The target is translation initiation factor 2 subunit alpha from unclassified Theionarchaea, possibly just one domain of it.

Target sequence: MIKKREYPDVGDFVIGTVQDVFPYGAFVKLDEYDKVGMIHIKEISSAWVKNIRNHVREGQKVVTKVLRVSADRGHIDLSLRRTTAQQRKWKIQQYKREKKAEKLLEYYAGEYNLSEKELSQNIINPLEEKFDSVLEGMEEIMRDQNLLTIVPEKYRESFYELLAANVEIPSVEITGYLDVTCPQRNGVDIIKKALMDVEKDDITIQLVGTPRYMVKVEAEDYKTAEEVLREVHEHVASVIENHDGEVKFTRK

Starting binder sequence: GGEGGNITAEEVMEKIRAAKTEEDYDEVFKMVQRMSPENRAELYARLDELTDEKKRLHLNAAIYYAE

Here is the predicted structure of the unmutated complex.
Amino acid sequence: MIKKREYPDVGDFVIGTVQDVFPYGAFVKLDEYDKVGMIHIKEISSAWVKNIRNHVREGQKVVTKVLRVSADRGHIDLSLRRTTAQQRKWKIQQYKREKKAEKLLEYYAGEYNLSEKELSQNIINPLEEKFDSVLEGMEEIMRDQNLLTIVPEKYRESFYELLAANVEIPSVEITGYLDVTCPQRNGVDIIKKALMDVEKDDITIQLVGTPRYMVKVEAEDYKTAEEVLREVHEHVASVIENHDGEVKFTRK
Amino acid sequence: GGEGGNITAEEVMEKIRAAKTEEDYDEVFKMVQRMSPENRAELYARLDELTDEKKRLHLNAAIYYAE
């Protein structure tokens, strides 16, 4: 599905197909945008690249991170090396979910006799105006039914029934480690409090072996999960370091 | 000044229009990296002369990475 926006945002993950490979980089046709971006050779791998064709080939499907967009120059700068296997899998799954959502809307329009124009005006456009995609809008309505008011009253009950039967709310989970030491007499209590300050339903902390604690964060996407994990690290570090302790953070 | 600055926008346009092989495109990329800023700006202004989308994309990328 081609997105309404002409260009992706910096930091987005995009799916594309390698179109051409040259010594200086690879051109990628973006599946979600009617655009071609480029992976500069320095962004193919973190290691030195002797021959680019050992890393990418024409016809290969890739997920890349958008580093820069120069709309006035028609250039999209992409990175393969800054995309983890987990992020790639997540993006592929989201793309498939978007395709499924599109088919779900076609089904809905057929069942309730909406023309393509009526579907766009009453469902698609209102959701895309408020959210980045129709799929995101569907998910947010399932999280908060008050958002159903975005849809005209005529369609609310039937549309909600469609969503309730077909839309699962996705989540991602990331893991980090905190190595925490605090040499005060009451250091164990200080560590316990610092960790309790940040533990909640979507943040799980588990001792894996002194001094190491495993921190698991569940969130709606990787950007949110990484921000939460960073906040956990910063809070624990602040508390522990104020009591002459040490915190080391390692991302899994 | 210098020899690098003598590569003209017309020379590059001729090369990209004739380009067929990977080596041709690599040569064009390298030529653009050696152009003076003034000649590269002229080249950029001429991108629309290329009707072949692939060639236009390659030349635009070469200019982008020269800056």

All structures and binding effects here are computed predictions, and none is an experimental measurement.

Q: In round 1, what does Tyr25Leu + His58Tyr do to the starting binder?

A: Predicted affinity decreases sharply, and the variant cannot be placed reliably on the target. In the starting design, Tyr25 in helix 2 rests against the target's Phe22, while His58 in helix 4 meets the target's Phe22 and Phe27 and hydrogen-bonds to its Tyr24. Losing one ring and enlarging the other may spoil the fit to this aromatic patch. The starting design stays.

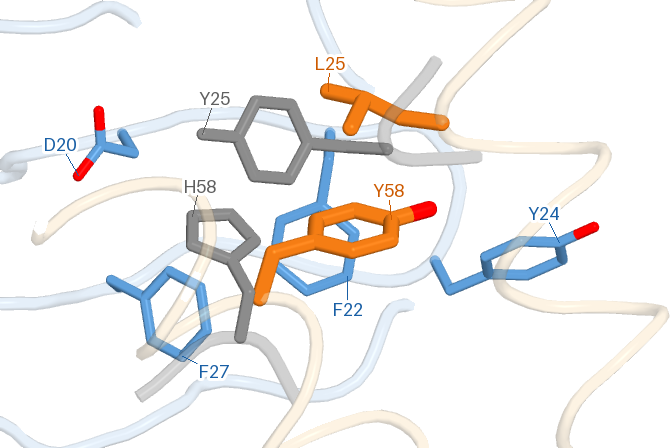
His58Tyr and Tyr25Leu near the target's Phe22, Tyr24 and Phe27, with old side chains gray, new ones orange and target residues blue. Dashes in these pictures mark polar contacts in a single prediction; the text counts only contacts that most of the models share.

Q: What comes of Glu22Pro + Phe29Trp + Lys55Leu + Ala61Tyr in round 2?

A: Computed binding goes up. In helix 4, Ala61 reaches only the target's Phe27, whereas tyrosine adds Met38 and His75 and hydrogen-bonds to the backbone of Val36 and Ile76. In helix 2, Trp29 keeps the contact with the target's Tyr24 and extends to Met38. Pro22 trades contacts with the target's Pro23 and Arg53, the latter a salt bridge, for one with Phe22. Position 55 makes no lasting contact either way. The larger rings plausibly fill unused space, though no edit is isolated. All four enter the best design so far.

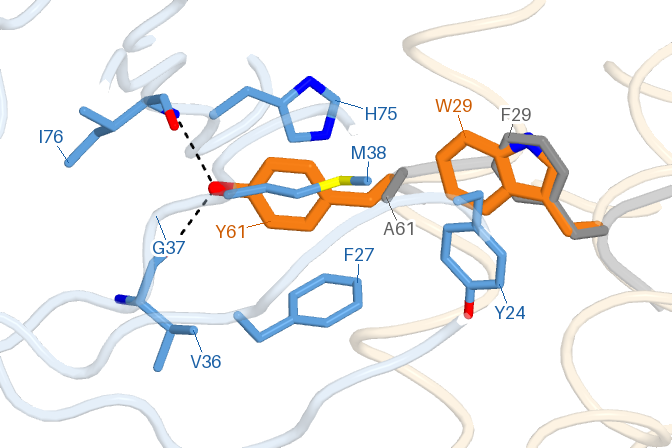
Ala61Tyr and Phe29Trp with the target's Tyr24, Phe27, Val36, Met38, His75 and Ile76.

Q: How does Tyr61Asp fare in round 3?

A: It is predicted to weaken binding greatly, leaving no dependable model of the complex. Aspartate is probably too short to reach the target backbone as tyrosine does, and it would put a charge beside the target's nonpolar Phe27 and Met38. Tyr61 stays.

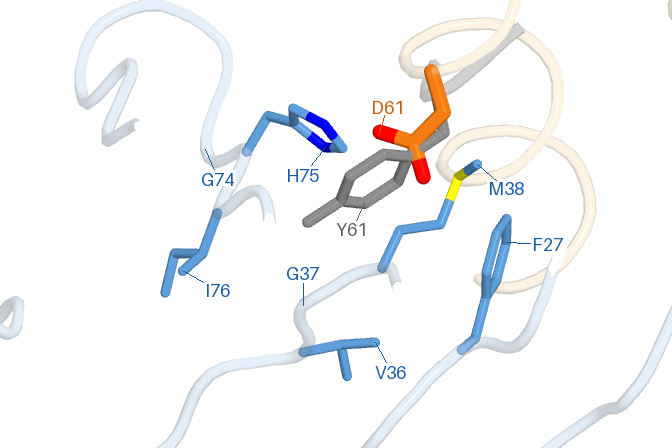
Tyr61Asp among the target's Phe27, Val36, Met38, His75 and Ile76.

Q: Round 4 brings Tyr25Phe + Asn60Gln + Tyr64Gln + Glu67Gln. What follows?

A: A predicted loss, so the round 2 design stands. Phe25 still meets the target's Phe22. In helix 4, Gln60 keeps the hydrogen bond to the target's Arg73 backbone but loses the one to His75. Gln64 hydrogen-bonds to the target's His75 and Asp77, but lacks the ring that lay against Asp77. Gln67, at the binder's tail, gives up a salt bridge to the target's Arg73. The binder's Tyr61 and Tyr65 also lose hydrogen bonds, so the cost cannot be assigned to one edit.

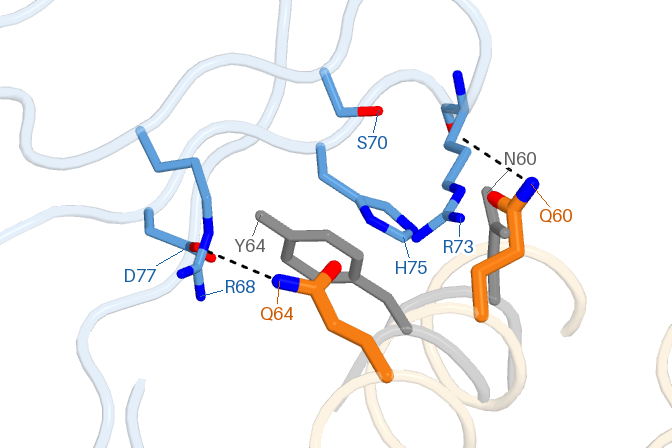
Tyr64Gln and Asn60Gln beside the target's Arg68, Arg73, His75 and Asp77.

Q: What about Asp26Glu + Tyr61Phe in round 5?

A: Predicted affinity decreases, and neither edit is kept. Glu26 in helix 2 touches the target's Pro23 and Tyr24, as aspartate does. Phe61 keeps the ring contacts and adds the target's Gly37, but without a hydroxyl it cannot hydrogen-bond to the backbone of Val36 and Ile76. That is the likelier cause, although the edits come together.

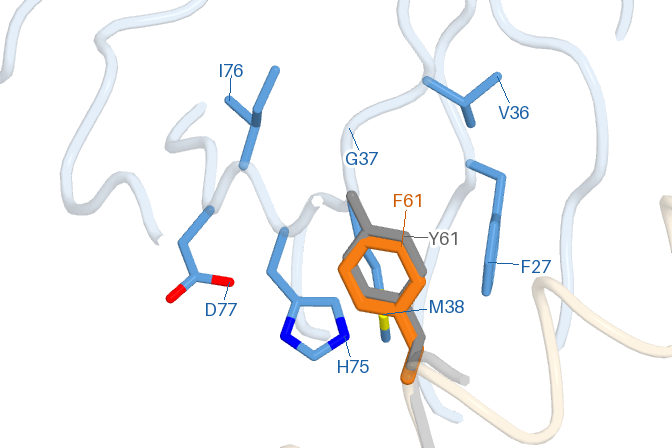
Tyr61Phe with the target's Phe27, Val36, Gly37, Met38, His75 and Ile76.

Q: Where does Tyr25Leu + Asp26Leu + Tyr44Leu + Ile63Val lead in round 6?

A: Computed binding goes down steeply, and the set is dropped. Leu25 still meets the target's Phe22, Leu26 its Pro23 and Tyr24, and Leu44 in helix 3 its Arg73. Val63 in helix 4 only grazes that arginine, as isoleucine does. With the partners unchanged, the contacts do not explain the result.

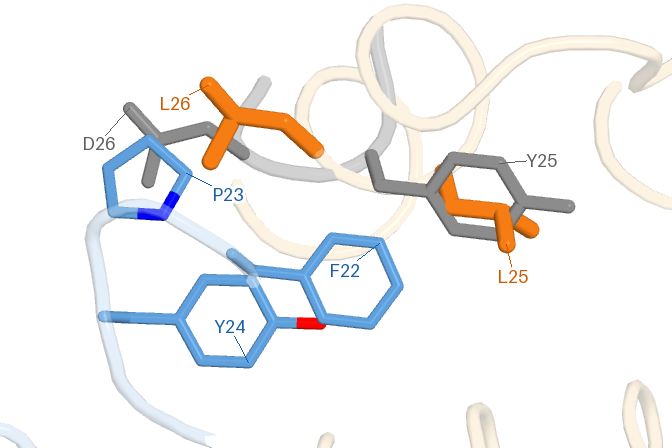
Asp26Leu and Tyr25Leu facing the target's Phe22, Pro23 and Tyr24.

Q: In round 7, what is the effect of Leu57Tyr + Tyr65Trp?

A: A large predicted loss. Both positions lie in helix 4. Tyr57 reaches the same target residues as leucine, Phe27 and Val36. Trp65 keeps the target's His40 but loses Met38 and the hydrogen bond to Asp77. Extra bulk seems to add nothing here, while a well-placed hydroxyl disappears. Both edits are discarded.

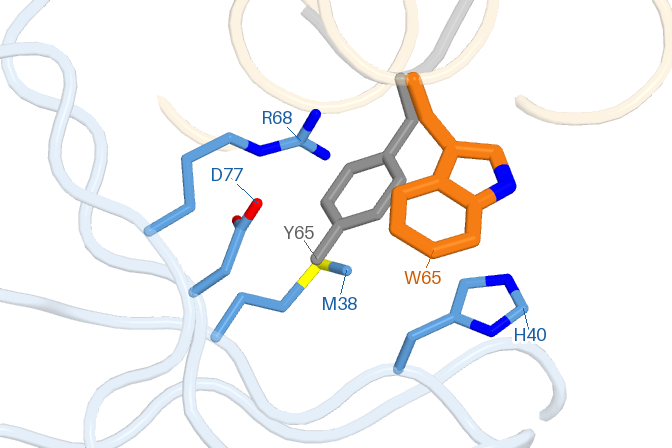
Tyr65Trp near the target's Met38, His40 and Asp77.

Q: How does the binder respond to Pro22Ile + Tyr25Lys + Leu57Phe + Tyr65Phe in round 8?

A: Predicted affinity falls a long way, and the binding arrangement becomes uncertain. The edits change both Pro22 and Tyr25 beside the target's Phe22, enlarge the side chain facing its Phe27 and Val36, and remove the hydroxyl that bonds to its Asp77. Any of these could contribute, and none is kept.

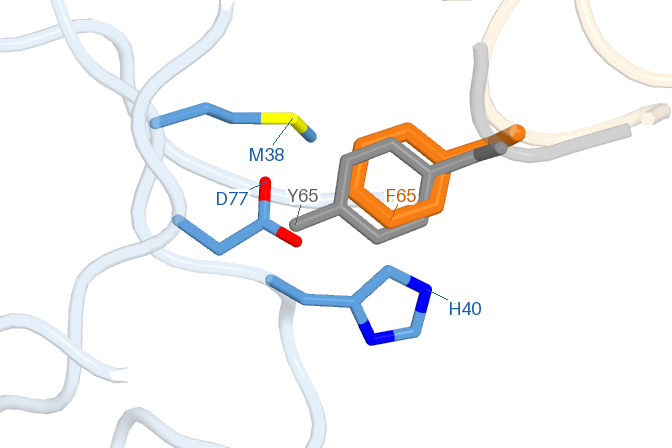
Tyr65Phe alongside the target's Met38, His40 and Asp77.

Q: What does Pro22Leu do by itself in round 9?

A: It is predicted to weaken binding substantially. Leucine touches the target's Phe22 just as proline does, and the binder's Asp26 loses contact with the target's Tyr24, which seems too little to explain the drop. Position 22 lies at the start of helix 2, where proline's rigid ring may help set the backbone shape. Pro22 stays.

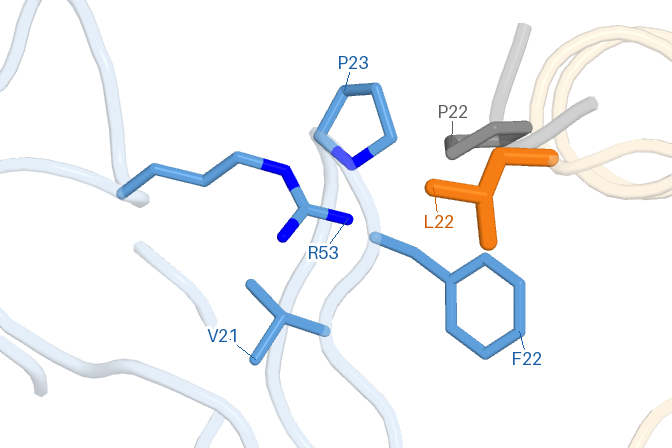
Pro22Leu next to the target's Val21, Phe22, Pro23 and Arg53.

Q: And Pro22Val + Tyr61Leu, in round 10?

A: Computed binding drops sharply, with no trustworthy placement on the target. Valine lacks proline's backbone constraint beside the target's Phe22. Leucine is hydrophobic, but it offers neither tyrosine's flat face for the target's Phe27, Met38 and His75 nor its hydroxyl. Either change could be responsible, and the round 2 design remains.

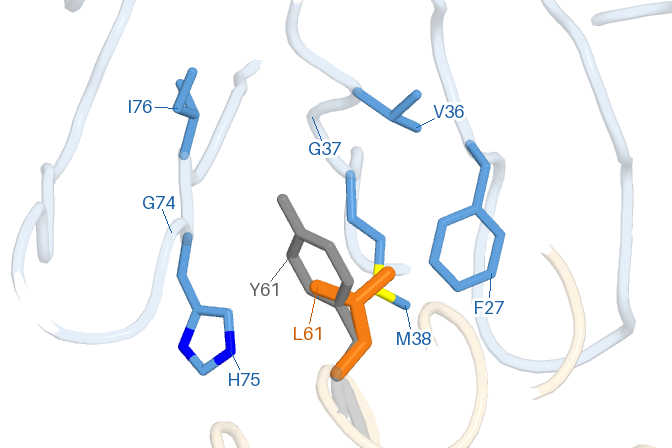
Tyr61Leu, laid onto the earlier design's pose, with the target's Phe27, Met38, His75 and Ile76.

Q: Round 11 tries Leu47Ala + Asn60Ser. What happens?

A: Predicted affinity increases, and this becomes the best design so far. Position 47 in helix 3 has no persistent target contact before or after. Ser60 keeps asparagine's contact and hydrogen bond with the target's His75 but loses the bond to the Arg73 backbone. Other contacts fade too, including the bond from the binder's Tyr61 to the target's Val36. The contacts do not account for the gain; the smaller side chains may let the helices settle differently.

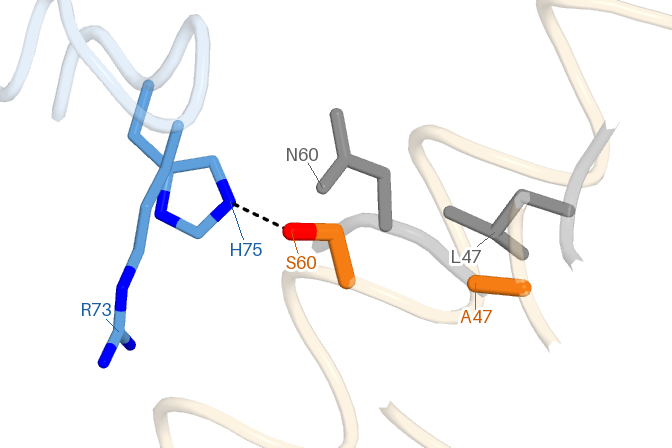
Asn60Ser and Leu47Ala, shown with the target's Arg73 and His75.

Q: What results from Pro22Glu + Trp29Phe + Ser60Asn + Tyr61Ala in round 12?

A: The predicted loss is large. These edits restore four starting residues. Glu22 regains the salt bridge to the target's Arg53, but Phe29 no longer reaches its Met38 and Asn60 only brushes its His75. Ala61 keeps just the target's Phe27, losing Met38, His75 and the Ile76 backbone bond. The salt bridge apparently cannot make up for so much lost contact, and the round 11 design stands.

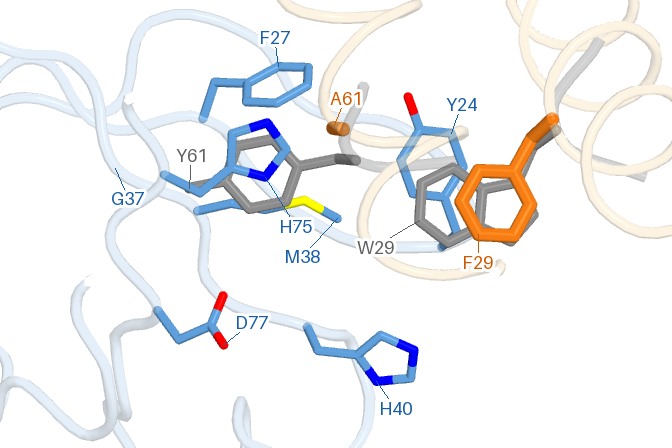
Tyr61Ala and Trp29Phe with the target's Tyr24, Phe27, Met38 and His75.

Q: How does Lys54Tyr + His58Asn turn out in round 13?

A: Predicted affinity decreases greatly, and no reliable complex emerges. Lys54 in helix 4 forms a salt bridge with the target's Asp20, which neutral tyrosine cannot reproduce. Asparagine can hydrogen-bond, but it lacks the histidine ring that lies against the target's Phe22 and Phe27. Both changes may matter, and both are dropped.

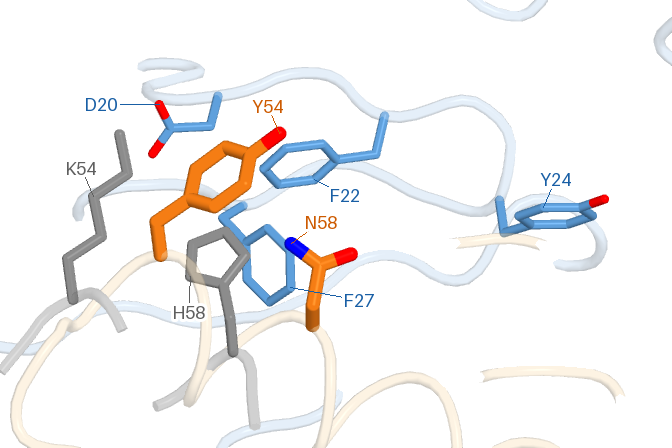
His58Asn and Lys54Tyr near the target's Asp20, Phe22, Tyr24 and Phe27.

Q: What do we get from Tyr64His + Glu67Gln in round 14?

A: Computed binding is essentially unchanged, so the pair is not adopted. His64 stays against the target's His75 but exchanges tyrosine's contact and hydrogen bond with Arg68 for a bond to Asp77. Gln67 loses the salt bridge to the target's Arg73, while the binder's Tyr61 recovers its bond to the target's Val36. The effects could each be small, or they could cancel.

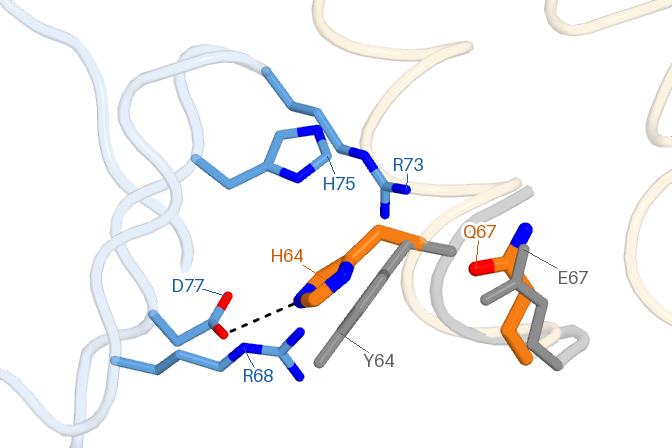
Tyr64His and Glu67Gln with the target's Arg68, Arg73, His75 and Asp77.

Q: What does Glu67Gln do alone in round 15?

A: It is predicted to strengthen binding, and it joins the best design so far. The salt bridge to the target's Arg73 disappears and no steady contact replaces it, so the contacts leave the gain unexplained. An ion pair at an exposed chain end may be worth little, since water competes for both charges. The comparison with round 14 also suggests that Tyr64His offsets this benefit.

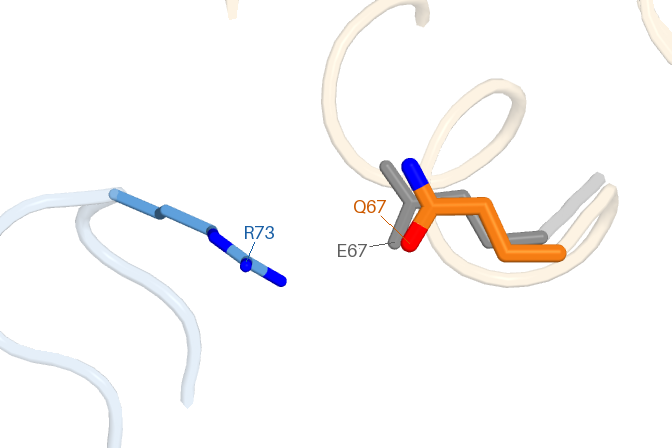
Glu67Gln and the target's Arg73.

Q: In round 16, what is the outcome of Pro22Ala + Tyr65Leu?

A: Computed binding goes down markedly, and the pair is set aside. Ala22 rests against the target's Phe22, which proline by now only skims. Leu65 keeps the target's His40 and adds Met38, but cannot hydrogen-bond to Asp77. The binder's Tyr25 and Trp29 also lose the target's Tyr24 and Met38 respectively. A shifted helix 2 and the missing hydroxyl are both plausible causes.

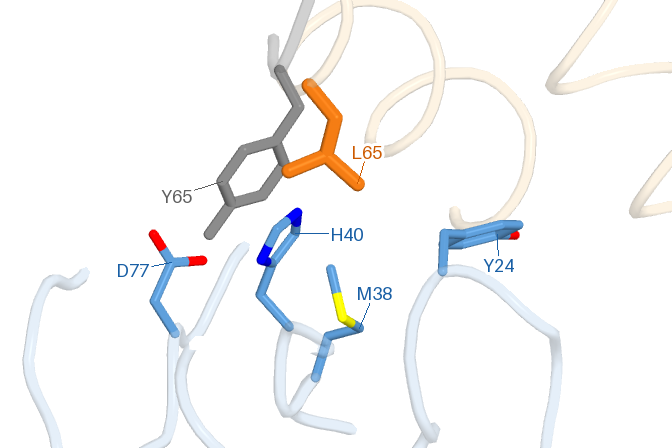
Tyr65Leu beside the target's Tyr24, Met38, His40 and Asp77.

Q: How does Trp29Gln fare in round 17?

A: It brings a large predicted loss. Glutamine still touches the target's Tyr24 but not Met38. The binder's Tyr65 picks up that methionine, while its Tyr25 loses the target's Tyr24. This single edit suggests that the broad indole ring covers these two target residues in a way a slim polar chain cannot. Trp29 stays.

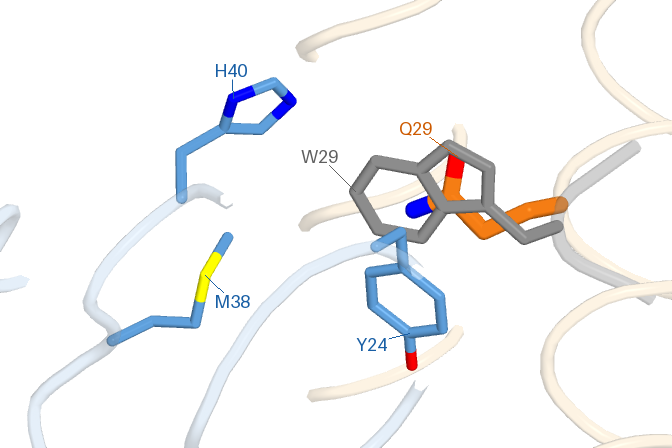
Trp29Gln with the target's Tyr24, Met38 and His40.

Q: What follows from Lys54Phe + His58Met + Tyr61Glu + Tyr64Lys in round 18?

A: Predicted affinity decreases steeply, and the variant has no well-defined position on the target. Helix 4 gives up the lysine that pairs with the target's Asp20, along with the rings at 58, 61 and 64. Glu61 would bring a charge to the target's Phe27 and Met38, and Lys64 could be repelled by its Arg68 and Arg73. These effects cannot be separated, and no edit is kept.

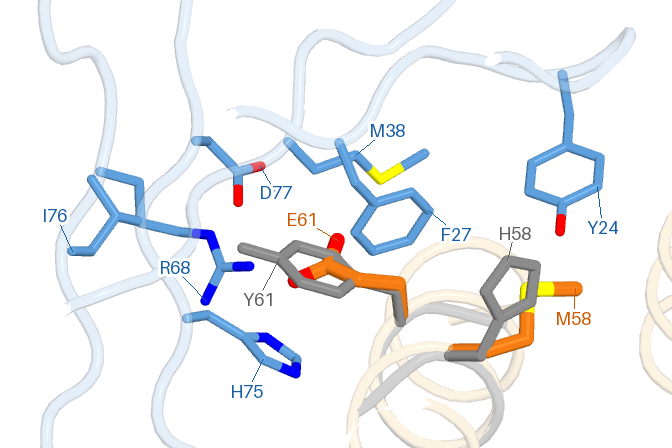
Tyr61Glu and His58Met, laid onto the earlier design's pose, with the target's Tyr24, Phe27, Met38, His75 and Ile76.

The best design overall comes from round 15 and carries Glu22Pro + Phe29Trp + Leu47Ala + Lys55Leu + Asn60Ser + Ala61Tyr + Glu67Gln. Its interface is confidently modelled, and its predicted binding is far stronger than at the start.

Final binder sequence: GGEGGNITAEEVMEKIRAAKTPEDYDEVWKMVQRMSPENRAELYARADELTDEKLRLHLSYAIYYAQ

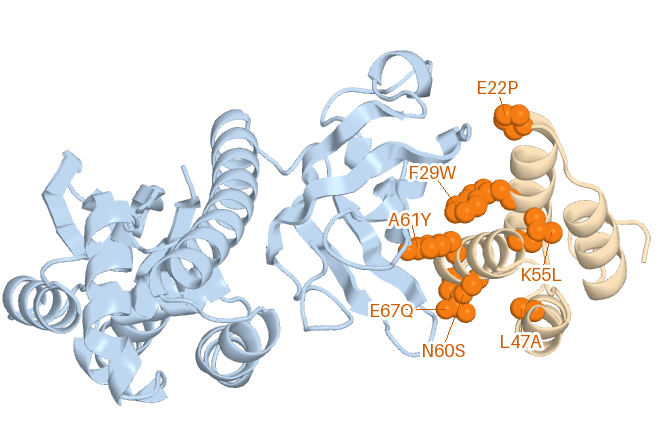
The whole final complex, with the target pale blue, the binder pale orange and side chains that differ from the start as orange spheres.

For this target, the predictions favor aromatic side chains from helices 2 and 4, backed by well-placed hydrogen bonds. Single edits give the clearest support to Tyr61, which covers the target's Phe27, Met38 and His75 and bonds to its Ile76 backbone; to Trp29, which spans its Tyr24 and Met38; to Pro22 at the start of helix 2; and to neutral Gln67 at the tail.

The other preferences are inferred from combined edits. The target's aromatic patch of Phe22, Tyr24 and Phe27 appears to suit rings at binder positions 25 and 58, with Asp26 beside the target's Pro23 and Leu57 against its Phe27 and Val36. On the polar side, the predictions favor Lys54 for the target's Asp20, a small Ser60 for its His75, Tyr64 for its Arg68 and Tyr65 for its Asp77.

They disfavor an acidic or small residue at binder position 61, a slim polar one at 29, and replacing the proline at 22 or the tyrosine at 65. They also caution against preserving every salt bridge, since the best design does without those to the target's Arg53 and Arg73.